# Minibinder variants against a Nocardia MarR family regulator

The target was a MarR family winged helix-turn-helix transcriptional regulator from Nocardia.

Target sequence: MAEMRQLFDDLVRSQIGLWNLADARLREQLGTSAGVYDTLRAIAATDPARVHDLADRLLVTVGGMSKAVDRLEAQGLCVRRANPGDRRSSIIELTPAGKELLAQANTVLDRAFADAVGAVLSPAEAAELQRSLAKLRSVAVSTPASARR

Starting binder sequence: MSDRLAELVARLAELQKEAATAPDLDAAEEKFHKVADEFRAEYAKEEDSPEVRETRELYELLRYSVSIQGDFRDD

Structure prediction before any mutation:
Amino acid sequence: MAEMRQLFDDLVRSQIGLWNLADARLREQLGTSAGVYDTLRAIAATDPARVHDLADRLLVTVGGMSKAVDRLEAQGLCVRRANPGDRRSSIIELTPAGKELLAQANTVLDRAFADAVGAVLSPAEAAELQRSLAKLRSVAVSTPASARR
Amino acid sequence: MSDRLAELVARLAELQKEAATAPDLDAAEEKFHKVADEFRAEYAKEEDSPEVRETRELYELLRYSVSIQGDFRDD
């Protein structure tokens, strides 16, 4: 039982460290952040991309996501388009600048993570960890449904 | 562990608290990251020890907290 609490602690610390690594590299090389990157990625992966769909995907509040989208729009990285099928919501689209930043960020992070993870895990160890984490994702409960609101 | 490293992490803790309620998130994050860069430079000079590792972990928690607040704070 204490072994599983230690496993949880290690997962939390590892996630925090990798997030901070990503954030530091993006700031240094591209002048952006891990949160901006996650949001650009979510917009690119969501069709159609509405604020509540993005909030559900990123497990944040709708209000927080709406403010993040406003900041990206102010930076010229995305736009809000009218939704002819539902006037109560907008469709979020990446601009060419947003697409370019996302592509650059992917390149930066691919190298950063390959270096950081490769320094401590063999390829076989990384593959096993990935499989184990995929199983752990199934433990998640009703939180994603509440995050849609 | 050097006094400077301890001072820097204490400053980061105060800046994290300020950022939680700052009306200008971009300005608050900029202040934090200037000191965070200094912390990383000073940390690189330290010899490994339990005290230095604990301080590094606190830095990581503070940086993460500011990042999450700055990106998705709902107010």
């Amino acid at each position: 039982m204490a072994e599983m609490r230690q496993l949880f602690d290690d997962l939390v610390r590892s996630q925090i460290g990798l997030w901070n690594l990503a954030d530091a590299r993006l700031r240094e090389q591209l002048g952006t952040s891990a949160g901006v990157y996650d949001t650009l990625r979510a917009i690119a992966a969501t069709d159609p991309a509405r604020v509540h769909d993005l909030a559900d995907r990123l497990l944040v509040t709708v209000g927080g996501m709406s403010k993040a989208v406003d900041r990206l729009e102010a930076q010229g990285l995305c736009v809000r388009r009218a939704n002819p099928g539902d006037r109560r919501s907008s469709i979020i689209e990446l601009t060419p600048a947003g697409k370019e930043l996302l592509a650059q960020a992917n390149t930066v992070l691919d190298r950063a993570f390959a270096d950081a993870v490769g320094a401590v895990l063999s390829p076989a160890e990384a593959a096993e960890l990935q499989r184990s984490l995929a199983k752990l994702r199934s433990v998640a409960v009703s939180t994603p449904a509440s995050a849609r609101r | 562990m050097s006094d400077r490293l301890a001072e820097l992490v204490a400053r980061l803790a105060e800046l994290q608290k300020e950022a939680a309620t700052a009306p200008d998130l971009d300005a608050a994050e900029e202040k934090f990251h200037k000191v965070a860069d200094e912390f990383r430079a000073e940390y690189a000079k330290e010899e490994d020890s339990p005290e230095v590792r604990e301080t590094r972990e606190l830095y990581e928690l503070l940086r993460y907290s500011v990042s999450i607040q700055g990106d998705f704070r709902d107010d």

All structures and binding outcomes here were predicted by computer, and none was measured.

## R63F, S67A and R73Y

Together, R63F, S67A and R73Y were predicted to make the binder far less sticky toward the target than its parent, the starting design. In the parent's third helix, R63 formed a salt bridge with target D23 and lay against target N20 and A24, while S67 hydrogen-bonded to target W19. Binder R73, in the tail beyond that helix, only grazed target G64 and K67.

The variant could not be placed reliably on the target. Losing the salt bridge and hydrogen bond was a plausible cause, but the three mutations could not be judged separately.

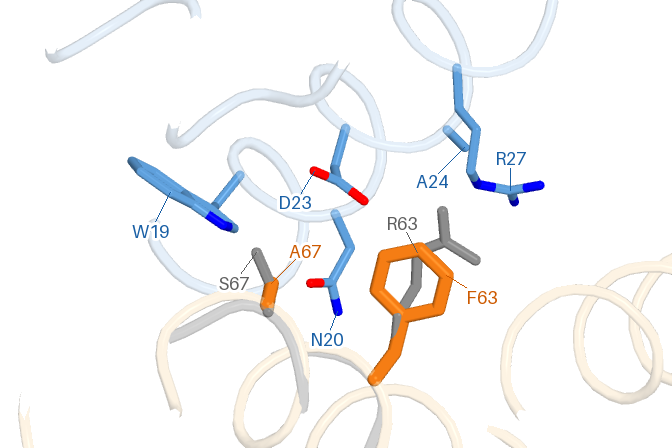
R63F and S67A near target W19, N20, D23, A24 and R27, with old side chains in gray, new ones in orange and target residues in blue. Only one of the repeated predictions is pictured each time, with dashes for its possible hydrogen bonds; some don't hold up in repeat predictions, and the text doesn't count them.

## R63H, D71V and F72P

For the variant combining R63H, D71V and F72P, predicted affinity decreased relative to the parent. Binder H63 made a hydrogen bond to target D23 in place of the salt bridge. At the end of the third helix, V71 gave up the aspartate's hydrogen bond to the target G35 backbone and touched target W19 instead. Binder P72 still met target L58, M65 and A68, but missed V60.

The whole binder shifted, gaining contacts from its second helix to target R71 and Q75 while losing those from its E57 to target R13 and its E60 to target N20. Proline tends to disrupt helices, though any of the mutations could have contributed.

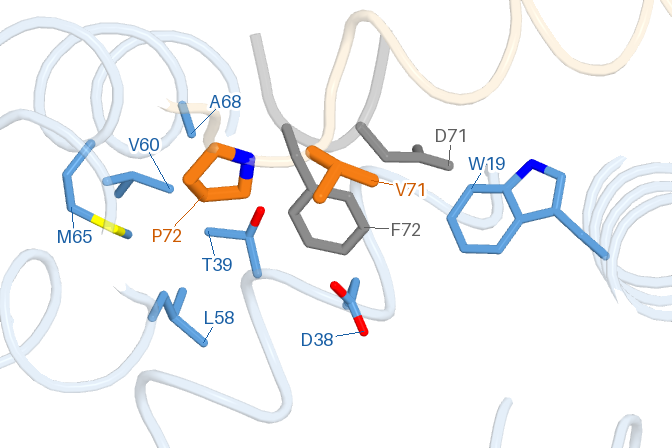
F72P and D71V near target W19, L58, V60, M65 and A68, with the old binder laid onto the new pose.

## D71E

Our model estimated that D71E left binding essentially unchanged. The longer binder glutamate lost the hydrogen bond to the target G35 backbone and rested against target G35, V36 and A68. This suggested that the bond was dispensable, or that the wider packing made up for it. The parent was retained.

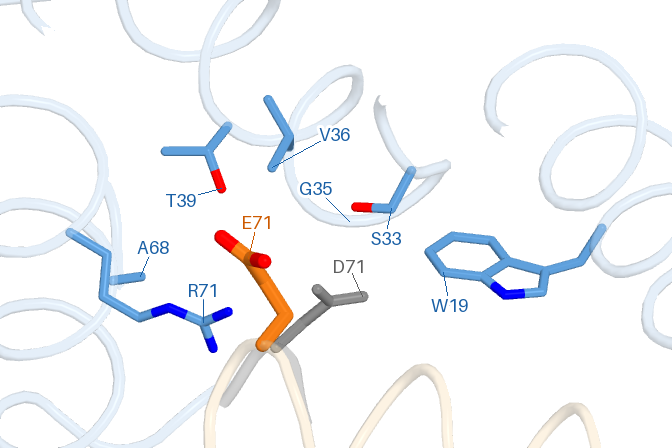
D71E near target G35, V36, A68 and R71.

## Y64F

Predicted engagement of the target by the Y64F variant stayed about level with the parent's. Removing the hydroxyl from this third-helix residue ended its contact with target Q15, including a hydrogen bond. The ring still lay against target I16 and W19, and the backbone hydrogen bond with target N20 survived. The hydroxyl therefore appeared to add little, and the mutation was not adopted.

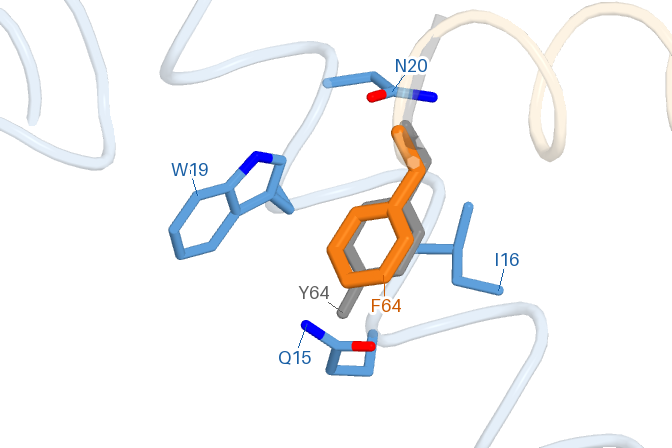
Y64F near target Q15, I16, W19 and N20.

## R63W

With R63W, the binder was predicted to hold the target far less firmly. No dependable bound arrangement emerged, this time from a single mutation. Tryptophan could not replace the arginine's salt bridge to target D23, and its rigid bulk may have fitted poorly beside target N20 and A24. Arginine seemed well suited here despite lying near the like charge of target R27.

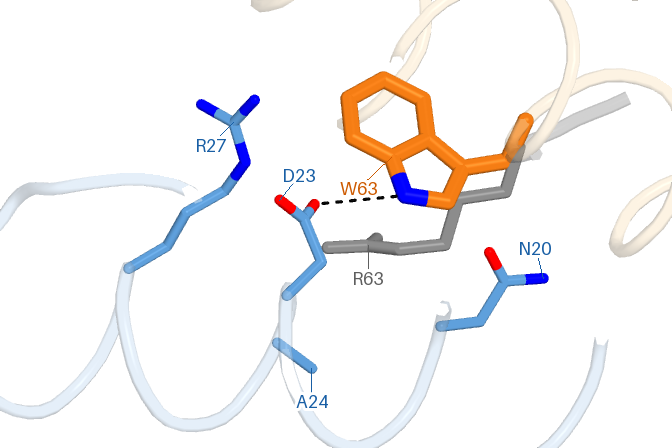
R63W near target N20, D23, A24 and R27.

## D71F

D71F made the binder stickier toward the target in the prediction. The phenylalanine traded the aspartate's hydrogen bonds for packing against target G35, V36, A68 and R71. Binder G70 lost its backbone hydrogen bond to target R71, but binder D26 and E29, on the second helix, formed salt bridges with that arginine.

Glutamate had reached much of the same surface without benefit. The advantage thus probably came from putting an uncharged ring on this largely nonpolar patch, from the new salt bridges, or from both. This variant became the parent.

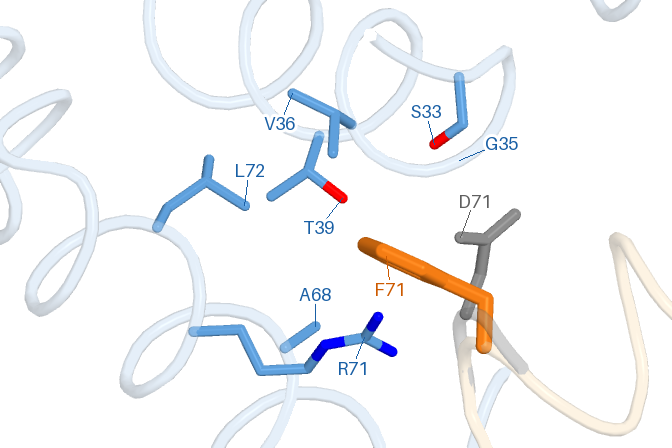
D71F near target G35, V36, A68 and R71.

## E29Q

The E29Q variant had lower predicted affinity than the new parent. Glutamine is close to glutamate in size but uncharged, and binder Q29 kept no stable contact where E29 had paired with target R71. The neighboring bridge from binder D26 disappeared too. Binder F71 moved from target V36 toward V60 and M65, and binder Y64 lost its hydrogen bond to target Q15. The charge at position 29 apparently helped hold this wider arrangement together, and E29 was kept.

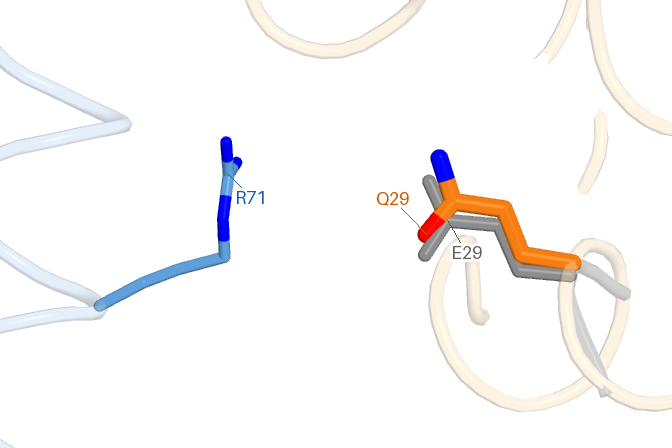
E29Q near target R71.

## R40K

By our model's estimate, R40K made no real difference to binding. Arginine at this second-helix position had formed a salt bridge with target E28, whereas the shorter lysine made no lasting contact in this variant. The bridge seemed to contribute little, as is common for charge pairs exposed to water. The parent stayed as it was.

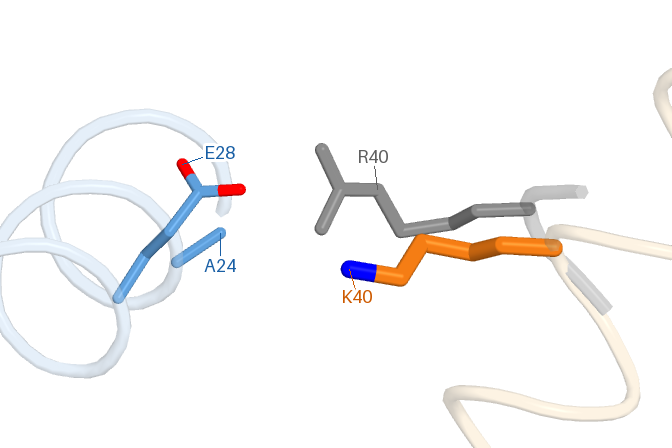
R40K near target A24 and E28.

## R40L

Modelled engagement of the target persisted at about the parent's level with R40L. Leucine removed the positive charge altogether, losing the bridge to target E28 and gaining no contact in return. This strengthened the inference that binder position 40 carried little of the interface. The mutation was not carried forward.

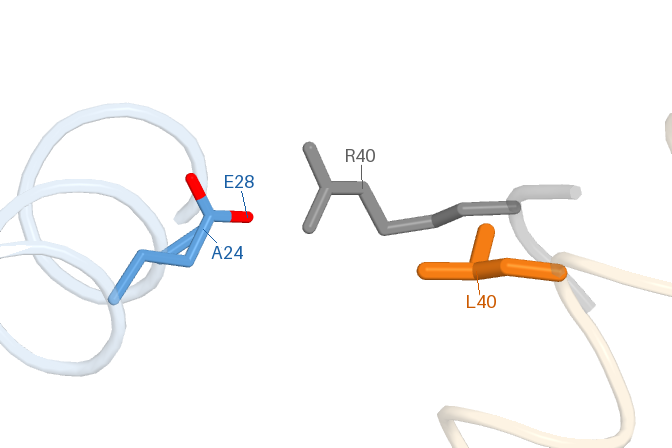
R40L near target A24 and E28.

## R63Q

With R63Q, the binder's predicted hold on the target was weaker. Glutamine still touched target N20 but lost target A24 and the salt bridge to D23. Elsewhere, binder E57 made additional contact with target R13, while the links from binder R40 to target E28 and binder E60 to target N20 broke.

Since a flexible, polar replacement also fell short, aromatic bulk could not be the only problem at position 63. Every replacement tried lacked the arginine's reach and full positive charge, which pointed to the pairing with target D23.

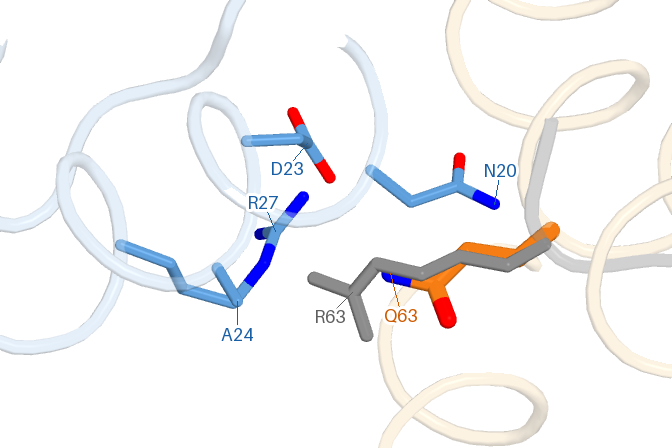
R63Q near target N20, D23, A24 and R27.

## D26R

D26R was predicted to leave the binder less sticky toward the target. The mutation put a positive charge where aspartate had paired with target R71, and binder R26 found no stable partner. Binder E29 and F71 also lost their contacts with that arginine, F71 gained one with target L72, and the bridge from binder R40 to target E28 opened. Repulsion may have played a part. As with E29Q, removing either acid undid the pairing of both, so they appeared to work together.

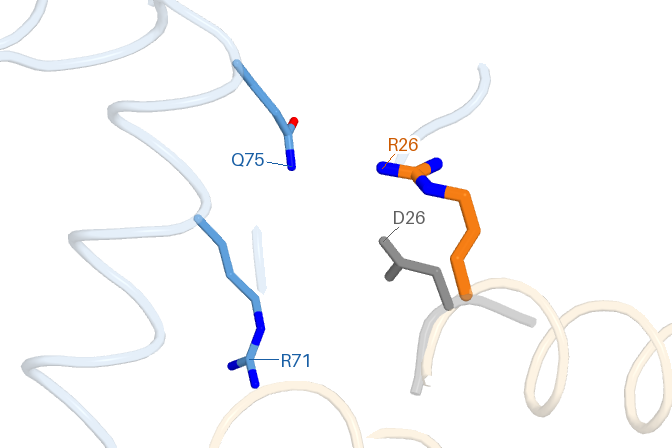
D26R near target R71 and Q75.

## D74H

Computed affinity fell below the parent's in the D74H variant. In the binder's tail, D74 had hydrogen-bonded to target T61 and lain against G63 and G64, where the target passes from a loop into a helix. Histidine lost these contacts and merely brushed target K67. Binder F71 picked up target L72, and binder R40 lost target E28.

A small acidic side chain often suits the start of a helix, which may explain why the aspartate served better. It was retained.

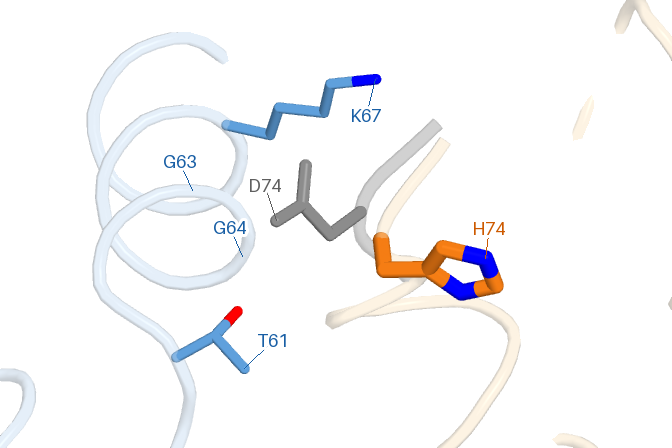
D74H near target T61, G63, G64 and K67.

## F72Y

Our model estimated that F72Y neither boosted nor diminished binding appreciably. The binder's ring stayed against the hydrophobic patch of target L58, V60, M65 and A68, and the new hydroxyl hydrogen-bonded to target T39 and the G35 backbone. Those bonds may only have repaid the cost of taking the hydroxyl out of water. The parent kept its phenylalanine.

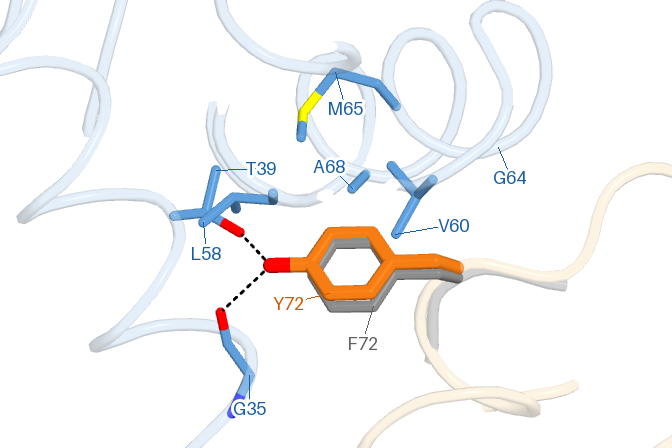
F72Y near target G35, T39, L58, V60, M65 and A68.

## I68R

Predicted engagement of the target intensified with the I68R variant. Isoleucine at this third-helix position had rested on target W19. Arginine preserved that contact and also reached the backbone of target L58 with a hydrogen bond. The gain probably reflected its ability to do both jobs, since a long arginine side chain can lie along an aromatic ring while its tip donates to a carbonyl. This variant, carrying D71F and I68R, became the parent.

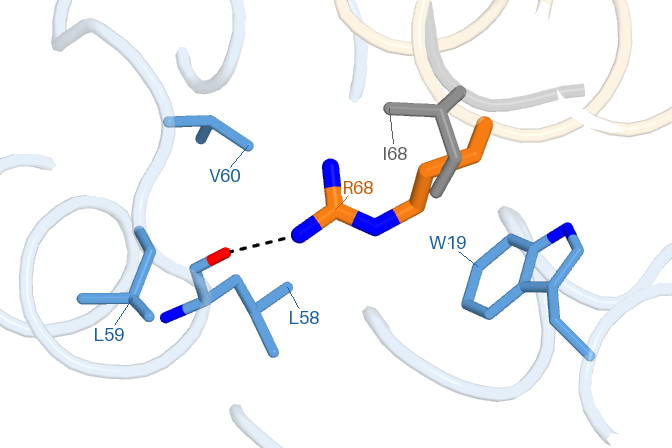
I68R near target W19, L58, L59 and V60.

## K31A, E38A and R40K

With K31A, E38A and R40K, all in the second helix, the binder was predicted to hold the target more firmly. Binder positions 31 and 38 had no persistent target contact before or after, and K40 here maintained the salt bridge to target E28.

The contacts did not explain the gain. Alanine might have stabilized the helix, and R40K alone had been neutral in an earlier parent, but no single mutation could be credited. All three were carried forward in the new parent.

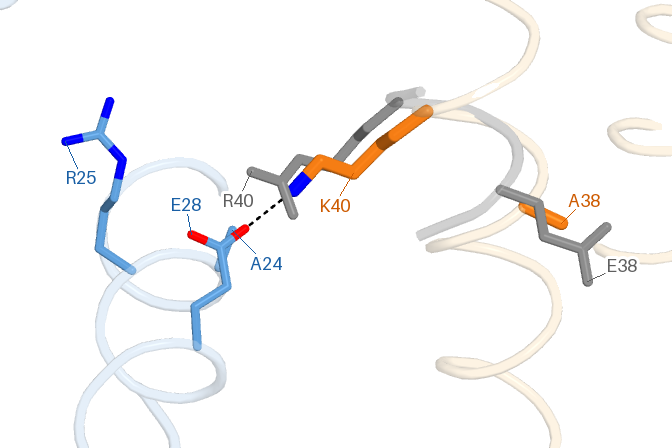
R40K and E38A near target A24, R25 and E28.

## E57K, S67D and F71Y

The combination of E57K, S67D and F71Y rendered the binder much less sticky toward the target, according to the model. Reversing the charge at binder position 57 removed its salt bridge to target R13. Binder D67 lost the serine's hydrogen bond to target W19 and sat beside the like charge of target D23, although it did pair with target R27. Binder Y71 kept target G35, V36 and R71 but lost A68.

Binder E29 also gained a bridge to target R27, while binder K40 lost its bridge to target E28. The mismatched charges were plausible causes, but the mutations were not tested individually. None was kept.

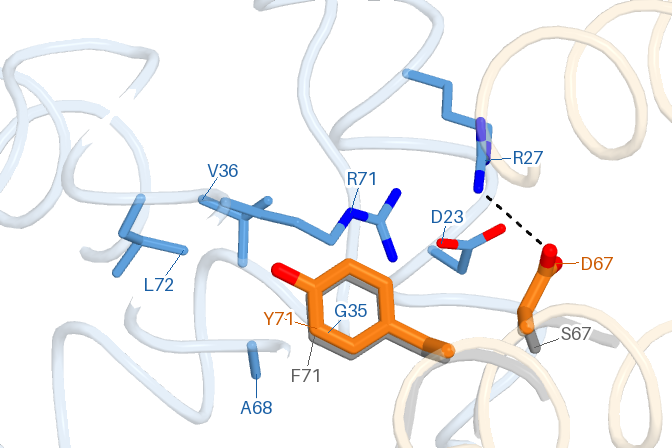
F71Y and S67D near target D23, R27, G35, V36, A68 and R71.

## L25M

The L25M variant roughly matched the parent in predicted affinity. Leucine and methionine at this second-helix position both lay against target R71, so either nonpolar side chain seemed adequate. The leucine remained.

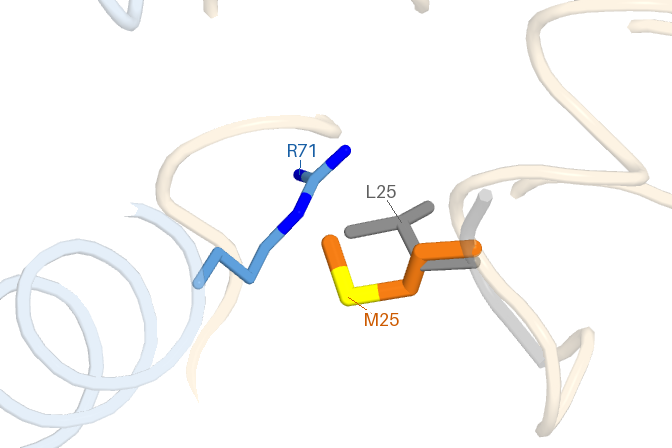
L25M near target R71.

## The final design

The best design carried K31A, E38A, R40K, I68R and D71F. It was predicted to bind far better than the starting design, and its interface was modelled with confidence.

Final binder sequence: MSDRLAELVARLAELQKEAATAPDLDAAEEAFHKVADAFKAEYAKEEDSPEVRETRELYELLRYSVSRQGFFRDD

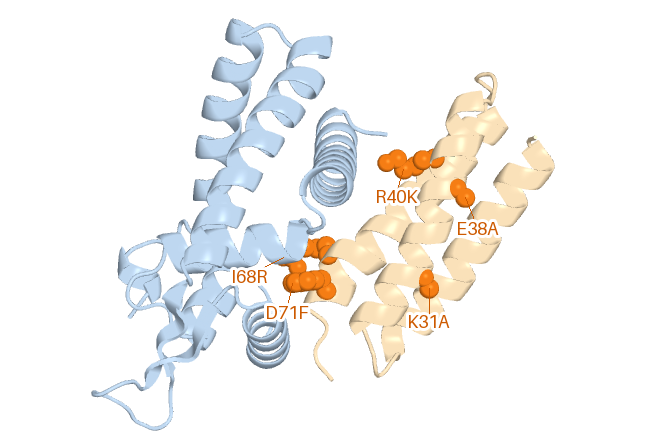
The whole final complex, with the target in pale blue, the binder in pale orange and the side chains that differ from the start as orange spheres.

## What the target wants from a binder

The predictions favored a third helix combining aromatic packing with well-placed charges. Binder position 63 needed arginine opposite target D23, and aromatic or neutral polar replacements fared poorly. Position 68 did better with arginine, spanning target W19 and the L58 backbone. Phenylalanine was preferred at binder position 71, against target G35, V36, A68 and R71. Either phenylalanine or tyrosine served at binder position 64, beside target I16 and W19, and at position 72, on target L58, V60, M65 and A68.

Outside that helix, the predictions favored acids at binder positions 26 and 29 facing target R71, and aspartate at position 74 beside target T61. Binder position 40 was tolerant, position 25 accepted leucine or methionine, and the alanines at 31 and 38 were supported only as part of a combination.

The clearest changes to avoid were replacing binder R63 or removing the charge of its D26, E29 or D74. On weaker evidence from combined mutations, the predictions also argued against lysine at binder position 57, aspartate at 67 and proline at 72.